The starting design was a 65-residue minibinder with two helices, and it had no dependable modelled position on its target, a nuclear transport factor 2 family protein from Nocardioides ochotonae.

The target sequence, possibly a single domain of that protein: MTLEELLAHAEITDLVHARLHCLDTKDWDRYGGFHTRDVVSRTWGDFPDDSAAAAAVVGRDALVAAVRTALGGPVPVTTVHRVQLADLRVTSSTTAEGTWSMEDRLWWEHADGLEHLHGWGHHQETYRLEDTWLVASRTLQRTRVERTPGYFDHLETSV

The starting binder sequence: MKQRKFTKEELEELIEDSSSAIANLLEFYQEAVKKGNKKMARFFLETIKIASEDFFEEAKEIIER

This is the structural model for those sequences.
């Protein structure tokens, strides 16, 4: 591993952690800036029967709008995302690919009490170096989901 | 001080980005409707609303500059 590759590993690791921290703290002003303008994100679809064929949201602005819709409405969703590096490979001076083992917890409230989702899976990501390293694409591949039956019910009443 | 972009270039870039994003979201909205998945259809519809509002505010700022 070259020094340039080692520095890229560190910067991409910081990028991935900072992105998820902003997601969990709902820092929408900063969240978009971790992604390329043309980012492709595949996160949303039916669980667990969705084999990562979830709909792609394309573009930084569309991604922020989608996350705001999902997490930040009148019934806000509390989130905790945890990741652990599985594989990270610098593929050129300006490109890289990463796989992150991930676990997340989502909580929201409605009239009958607290709903939640606990998920396990992987983030498959690509990165591009512009002024800094940015996320260029990501796919959430769920391996297991445990949830209350009210998942997305807040979208039917609040958004 | 923020560096200004030319208004024509900014608006063209915004239009390209917004139209692509909305077209993609509409495709998945239509797919959700065909599958009878009302929750996902509503999710994509609300996301289109937010993206359109963002386009409006950004375009207004560029035009009024």
């Amino acid at each position: 591993m070259t020094l340039e590759e080692l520095l890229a590993h560190a910067e991409i690791t910081d990028l991935v952690h900072a992105r998820l921290h902003c997601l969990d703290t709902k820092d929408w002003d900063r969240y978009g800036g971790f992604h390329t303008r043309d980012v492709v994100s595949r996160t949303w679809g039916d669980f667990p029967d969705d084999s990562a064929a979830a709909a792609a949201v394309v573009g930084r602005d569309a991604l922020v709008a989608a996350v705001r819709t999902a997490l930040g409405g009148p019934v806000p969703v509390t989130t905790v995302h945890r990741v652990q590096l599985a594989d990270l490979r610098v593929t050129s001076s300006t490109t890289a690919e990463g796989t992150w083992s991930m676990e997340d917890r989502l909580w929201w409230e409605h009239a009958d009490g607290l709903e939640h989702l606990h998920g396990w899976g992987h983030h498959q990501e690509t990165y591009r170096l512009e002024d800094t390293w940015l996320v260029a694409s990501r796919t959430l591949q769920r391996t297991r989901v445990e949830r209350t039956p009210g998942y997305f019910d807040h979208l039917e009443t609040s958004v | 001080m923020k560096q200004r972009k030319f208004t024509k270039e900014e608006l063209e870039e915004l239009i390209e980005d917004s139209s692509s994003a909305i077209a993609n979201l509409l495709e998945f909205y239509q797919e959700a409707v065909k599958k009878g998945n009302k929750k996902m259809a509503r999710f994509f519809l609300e996301t289109i609303k937010i993206a359109s509002e963002d386009f409006f505010e950004e375009a207004k700022e560029i035009i009024e500059r």

All structures and binding outcomes here were estimated by computation, and none was measured. Each mutant was compared with the parent sequence, meaning the best design up to that point, and a swap was carried forward only when the mutant improved on it.

## Mutant 1: T47I

T47I, in the binder's second helix, scored below the parent sequence and was dropped. Isoleucine kept the branched shape of threonine while replacing its hydroxyl with hydrocarbon. Neither version could be placed reliably on the target, so no contact could explain the decline.

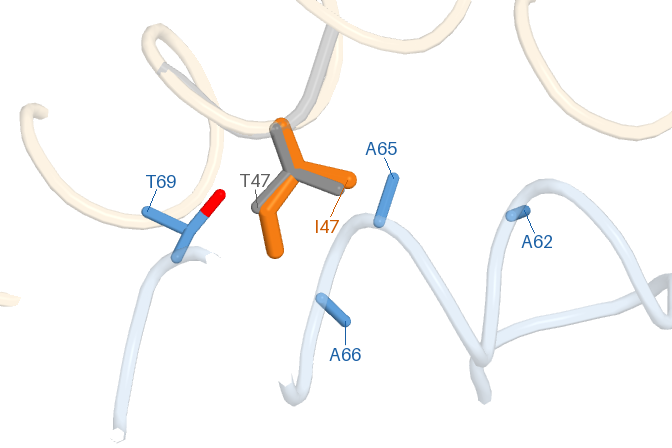
The T47I swap, with the old side chain in gray, the new one in orange, and target residues Ala62, Ala65, Ala66 and Thr69 in blue. Dashes in these pictures mark polar contacts in a single prediction; the text follows the consensus of the predictions, so the two can differ.

## Mutant 2: T47Y

T47Y was also predicted to be harmful. With a large aromatic side chain at the same position, the binder's placement remained uncertain, and the cause of the loss could not be read from the structure. Thr47 stayed.

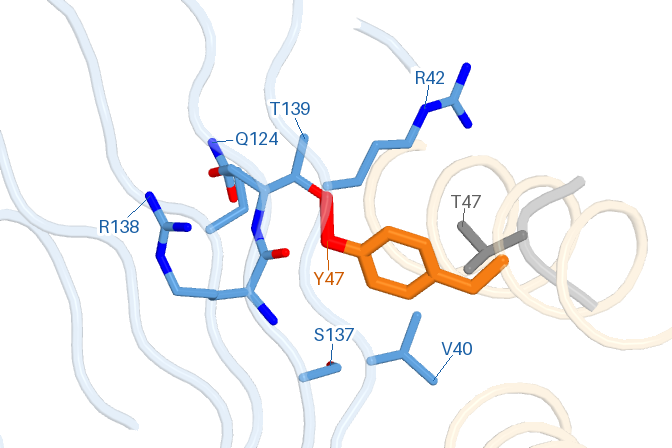
T47Y, with the old binder laid onto the new pose, near target residues including Val40, Arg42, Gln124 and Arg138.

## Mutant 3: F28E

F28E, in the first helix, was predicted to stabilize the complex greatly. With Phe28 the binder had lacked a settled position, but now it had one, in which Glu28 lay against target Ala55 and hydrogen-bonded to the backbone of target Ala56.

Both target residues belonged to a strand. A carboxylate can accept a hydrogen bond from an exposed backbone amide in a way that a phenyl ring cannot, and this may have helped to locate the helix. The mutant became the parent sequence.

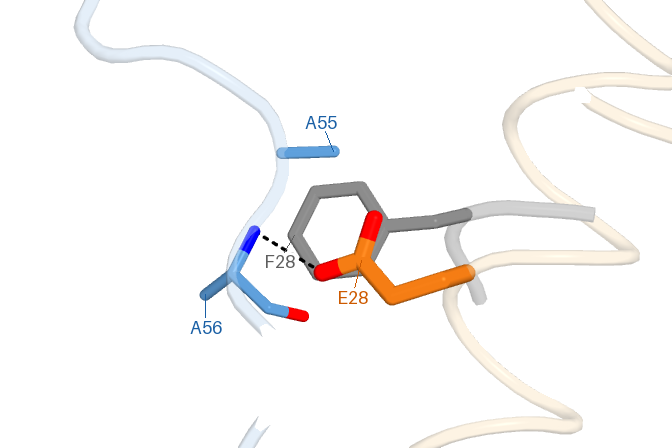
F28E beside Ala55 and Ala56 of the target.

## Mutant 4: E46L

E46L scored above the parent sequence and was kept. On the second helix, Glu46 had only grazed target Thr69 and Ser158, whereas Leu46 packed against target Leu155. Two leucines can shield each other from water, so the gain probably came from trading a poorly used charge for a hydrophobic contact.

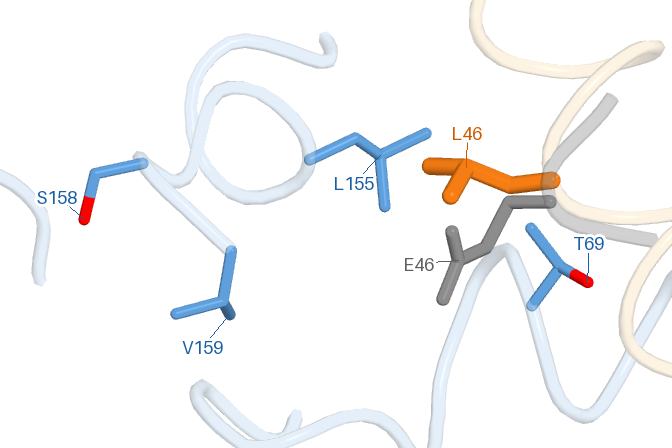
E46L with target Thr69, Leu155, Ser158 and Val159.

## Mutant 5: K35R

K35R was predicted to be harmless but brought no gain. Neither lysine nor arginine at this first-helix position made a lasting contact with the target, and the swap preserved the positive charge. The parent sequence retained Lys35.

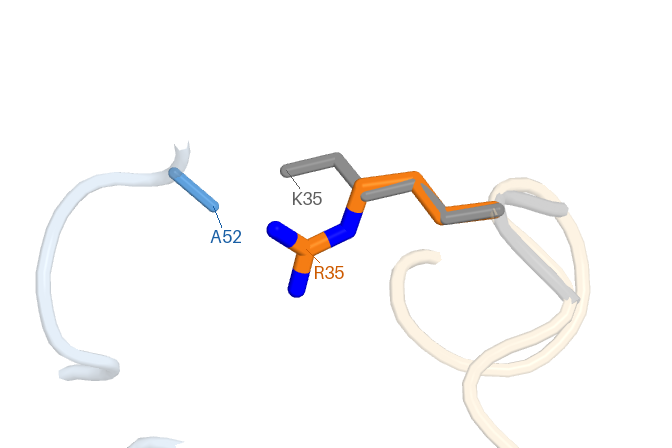
K35R shown with target Ala52.

## Mutant 6: D54W

D54W was predicted to destabilize the complex. Asp54, in the second helix, had formed a salt bridge with target Arg68, while tryptophan merely brushed that arginine and target Asp61. Binder Glu28 also lost its hydrogen bond to target Ala56.

An unfavorable approach between binder Glu58 and target Asp61 disappeared, but apparently this did not repay the lost polar interactions. Asp54 was retained, a reminder that a larger side chain need not make better contact.

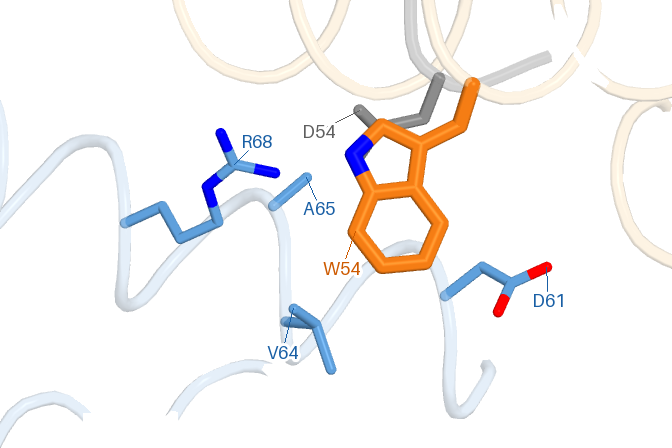
D54W near target Asp61, Val64, Ala65 and Arg68.

## Mutant 7: I50K

I50K scored about level with the parent sequence and was not adopted. Ile50, in the second helix, had rested on Ala65 and Thr69 of a target helix. Lysine kept those contacts and reached target Arg68 as well, although this put two positive charges close together. Binder Thr47 lost its hydrogen bond to target Thr69. The long hydrocarbon stem of lysine can stand in for an aliphatic residue, and its added packing may have offset the costs.

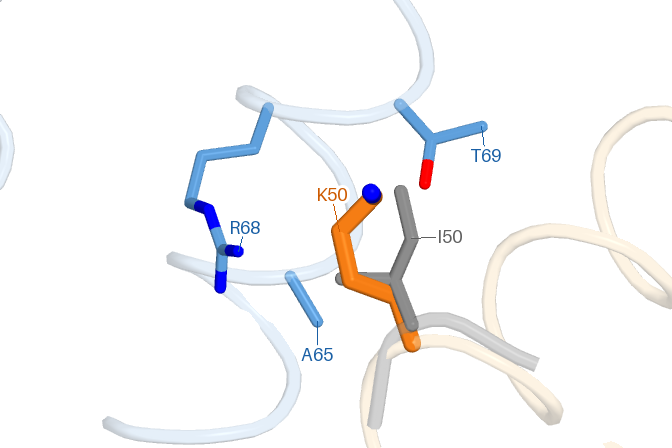
I50K with Ala65, Arg68 and Thr69 of the target.

## Mutant 8: L25K

L25K scored far below the parent sequence and was discarded. Leu25, in the first helix, had made only slight contact with target Val57 and Ala62, yet with lysine the binder no longer had a reliable placement. Such light contacts hardly explained so large a loss. A charge may have been poorly tolerated beside these nonpolar residues, or leucine may have supported the binder's own fold.

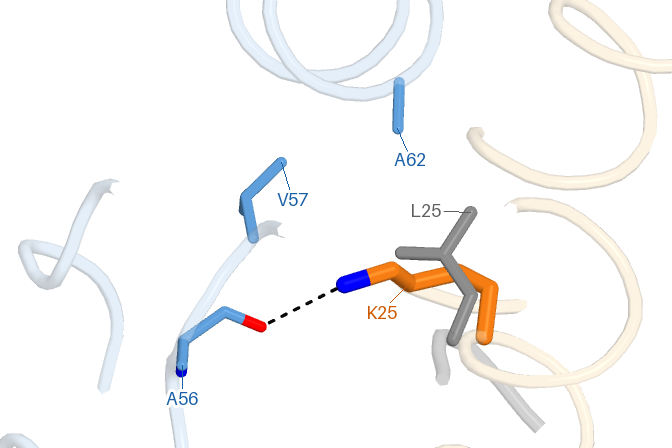
L25K near target Ala56, Val57 and Ala62.

## Mutant 9: F55M

The second-helix swap F55M was predicted to be harmful, although neither side chain touched the target consistently. The differences appeared elsewhere. Binder Ser18 gained a hydrogen bond to target Asp61 and binder Ile50 met target Arg68, but binder Glu13 lost its salt bridge to target Arg37, and binder Glu28 its bond to the target backbone. Phe55, which was kept, may have influenced the interface indirectly through the packing of the binder's helices.

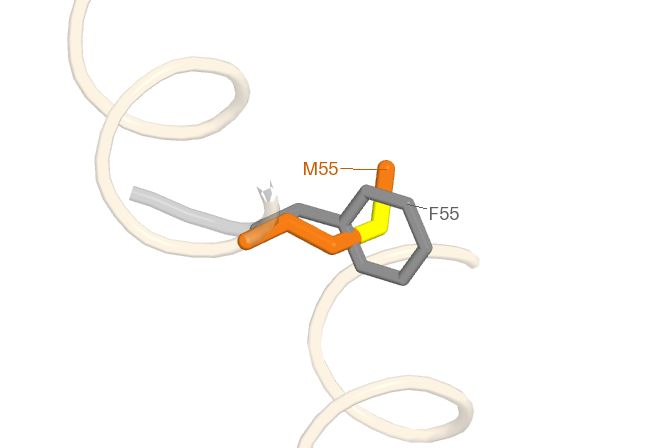
F55M, with no target residue near enough to be drawn.

## Mutant 10: N24Y

For N24Y, the predicted effect was neutral. Asn24, in the first helix, had leaned on target Val58. Tyrosine spread across target Val57, Val58 and Ala62 and hydrogen-bonded to the backbone of Ala56 and Val58. Binder Ser18 and Ala21 also picked up contacts with target Asp61, and binder Ile50 with target Arg68.

In exchange, binder Glu28 let go of target Ala55 and Ala56, and binder Lys39 lost its hydrogen bond to the backbone of target Tyr151. Gains and losses seemed to cancel, and Asn24 remained.

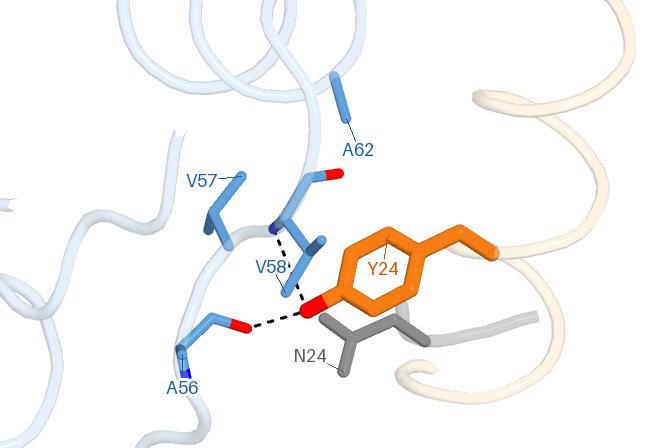
N24Y alongside target Ala56, Val57, Val58 and Ala62.

## Mutant 11: N24L

N24L scored below the parent sequence and was set aside. Leucine touched target Val58 as asparagine had, and binder Ile50 gained contact with target Arg68, but the bond from binder Glu28 to target Ala56 was again lost. Tyrosine had offered backbone hydrogen bonds in return. The leucine side chain could offer none, which plausibly accounted for the difference.

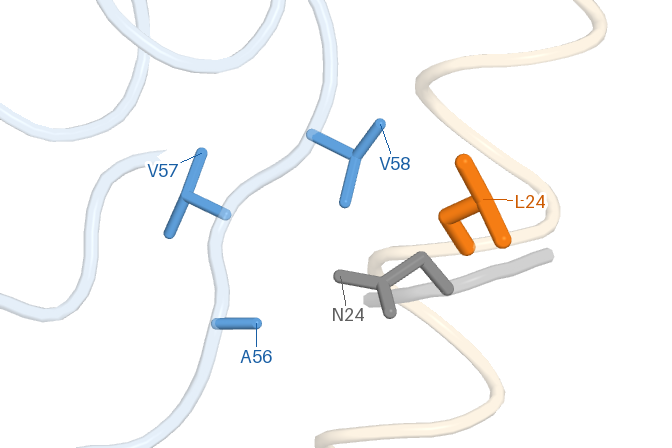
N24L next to target Ala56, Val57 and Val58.

## Mutant 12: I50L

I50L was predicted to be neither helpful nor harmful. Leucine kept isoleucine's contact with target Ala65 and exchanged Thr69 for Arg68 on the same target helix. Together with the lysine result, this suggested that position 50 was tolerant of different side chains. The parent sequence was unchanged.

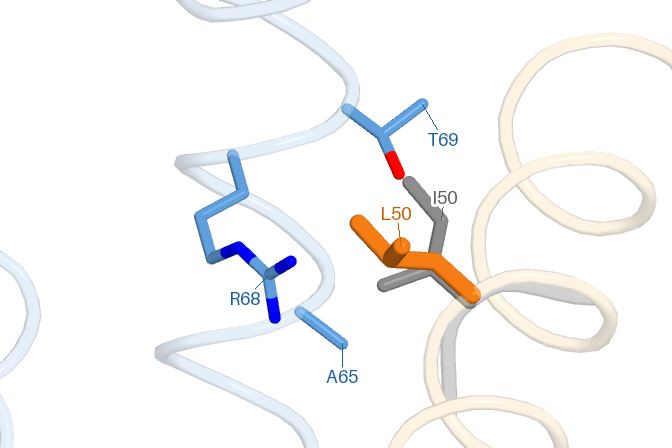
I50L with target Ala65, Arg68 and Thr69.

## Mutant 13: K39E

The charge reversal K39E was predicted to destabilize the complex. Lys39, in the second helix, had used its whole length, packing against target Phe152, hydrogen-bonding to the backbone of Tyr151 and forming a salt bridge with Asp153. Glutamate preserved only the packing. A carboxylate can neither donate to a backbone carbonyl nor form a salt bridge with aspartate, which likely explained the loss. Lys39 stayed.

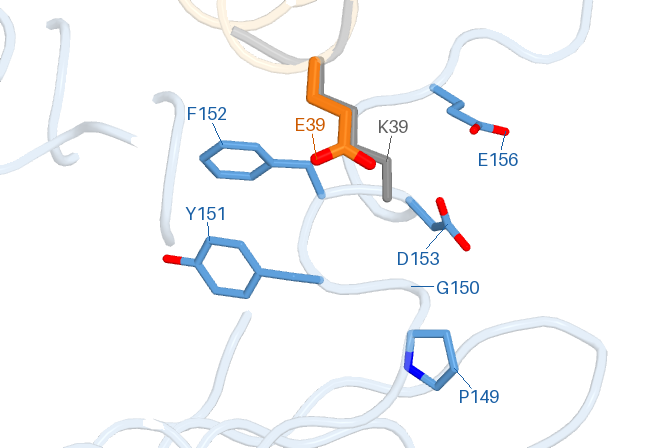
K39E among target residues including Tyr151, Phe152 and Asp153.

## Mutant 14: F43E

F43E was predicted to be very harmful and was rejected. Phe43, in the second helix, had nestled among target Trp44, Ala66, Thr69, Ala70, Phe152 and Leu155. With glutamate, the binder could no longer be placed with confidence.

Burying a charge in this largely hydrophobic patch would strip it of water with little compensation. The same chemical change had been favorable at position 28, so its value evidently depended on the surroundings.

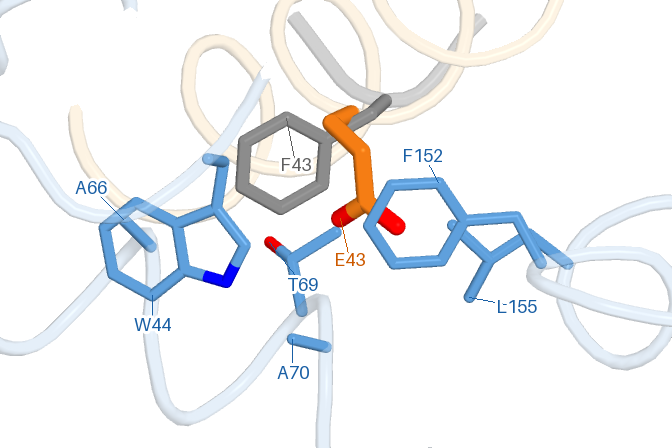
F43E, with the mutant laid onto the earlier design's pose, among target Trp44, Ala66, Thr69, Ala70, Phe152 and Leu155.

## Mutant 15: A51L

A51L was predicted to be helpful and entered the parent sequence. The methyl group of Ala51, in the second helix, had scarcely reached target Ala65. Leucine extended far enough to pack against target Asp61 and Ala62, probably filling space that alanine had left open between the proteins.

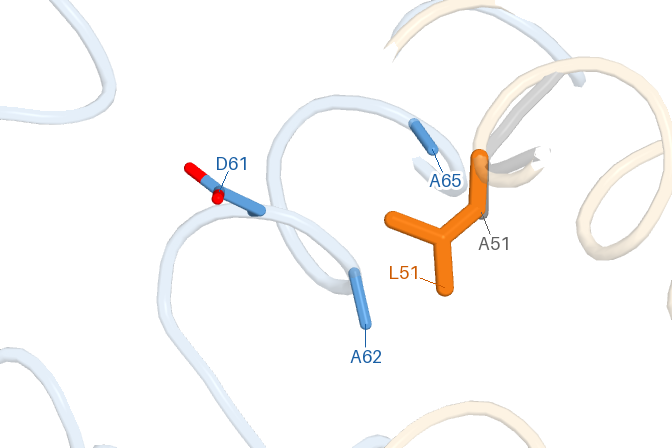
A51L near target Asp61, Ala62 and Ala65.

## Mutant 16: I50A+E58K

The double mutant I50A+E58K scored above the parent sequence, and both second-helix swaps were carried forward. Ile50 had by then been packed against target Ala65, Arg68 and Thr69, which alanine only skimmed. Target Thr69 also lost its packing with binder Leu46 and its hydrogen bond with binder Thr47.

Meanwhile, binder Glu58 had held a negative charge near target Asp61, and Lys58 turned that repulsion into a salt bridge. This was a plausible source of the gain, but neither swap was tested alone, so the credit belonged to the pair.

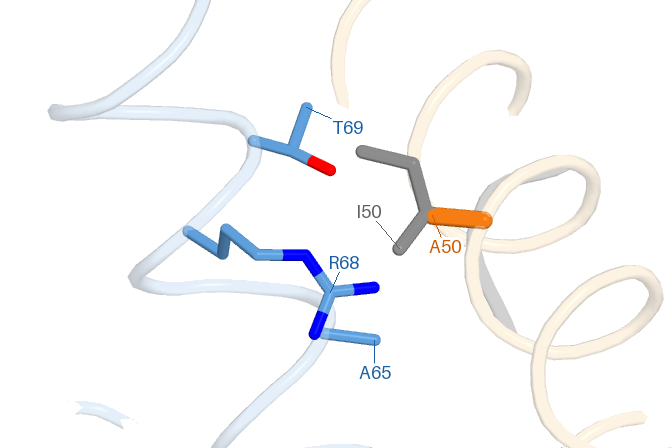
The I50A swap with target Ala65, Arg68 and Thr69.

## Mutant 17: N24Y+T47V

N24Y+T47V left the predicted stability of the complex about unchanged, and neither swap was kept. In this parent sequence, binder Asn24 touched target Val58 and hydrogen-bonded to the backbone of Ala56, while tyrosine retained only the Val58 contact. Binder Val47 kept threonine's packing against target Ala65 and Ala66 and added Thr69.

The two effects may have balanced, though they could not be separated. Tyr24 made fewer contacts than in mutant 10, a sign that a side chain's role could depend on the rest of the sequence.

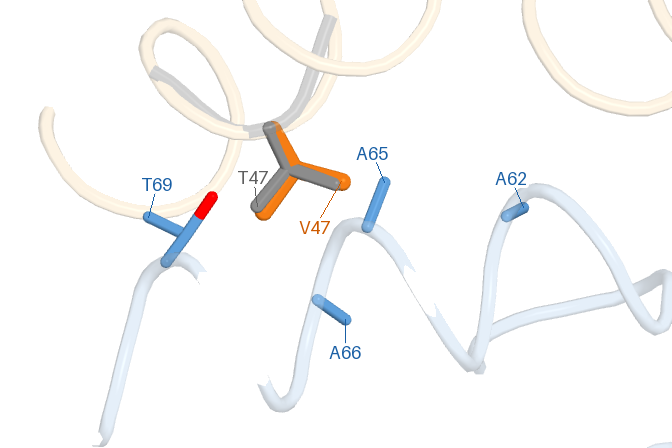
The T47V swap with target Ala62, Ala65, Ala66 and Thr69.

## The final design and the target's preferences

The best design was mutant 16, carrying F28E+E46L+I50A+A51L+E58K. It scored far above the starting design and had a confidently predicted interface.

Its sequence: MKQRKFTKEELEELIEDSSSAIANLLEEYQEAVKKGNKKMARFFLLTIKALSEDFFEKAKEIIER

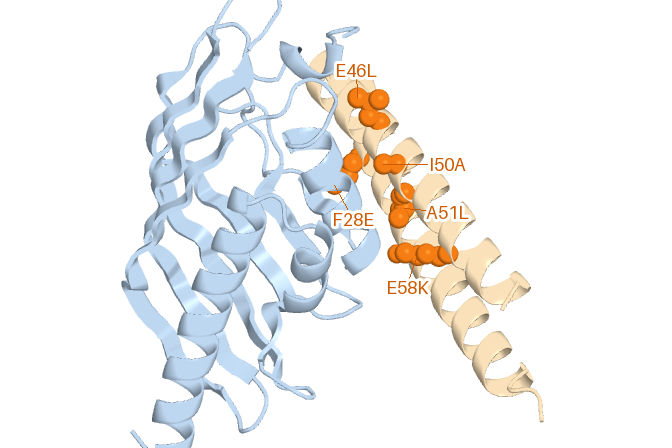
The whole final complex, with the target in pale blue, the binder in pale orange, and side chains that differ from the start as orange spheres.

The predictions favored a hydrophobic center on the binder's second helix. Aromatic Phe43 occupied the patch around target Trp44, Phe152 and Leu155, supported by binder Met40, Phe44 and Thr47. Leucine suited position 46, against target Leu155, and position 51, against target Asp61 and Ala62. Position 50 appeared much less demanding.

Around that center, the predictions favored complementary charges: lysines at binder positions 39 and 58 facing target Asp153 and Asp61, aspartate at 54 facing target Arg68, and acidic residues at 13, 16 and 17 around target Arg37. Polar side chains also engaged the target backbone, with binder Glu28 and Asn24 bonding to Ala56 and binder Arg42 to Leu155. The roles of binder positions 13, 16, 17, 40, 42 and 44 rested on modelled contacts alone, since none was swapped.

The changes most clearly disfavored were those that put a charge in place of binder Phe43 or Leu25. The predictions also argued against breaking the salt bridges at 39 and 54, placing leucine at 24, and exchanging Phe55 for methionine, even though that residue made no steady contact with the target.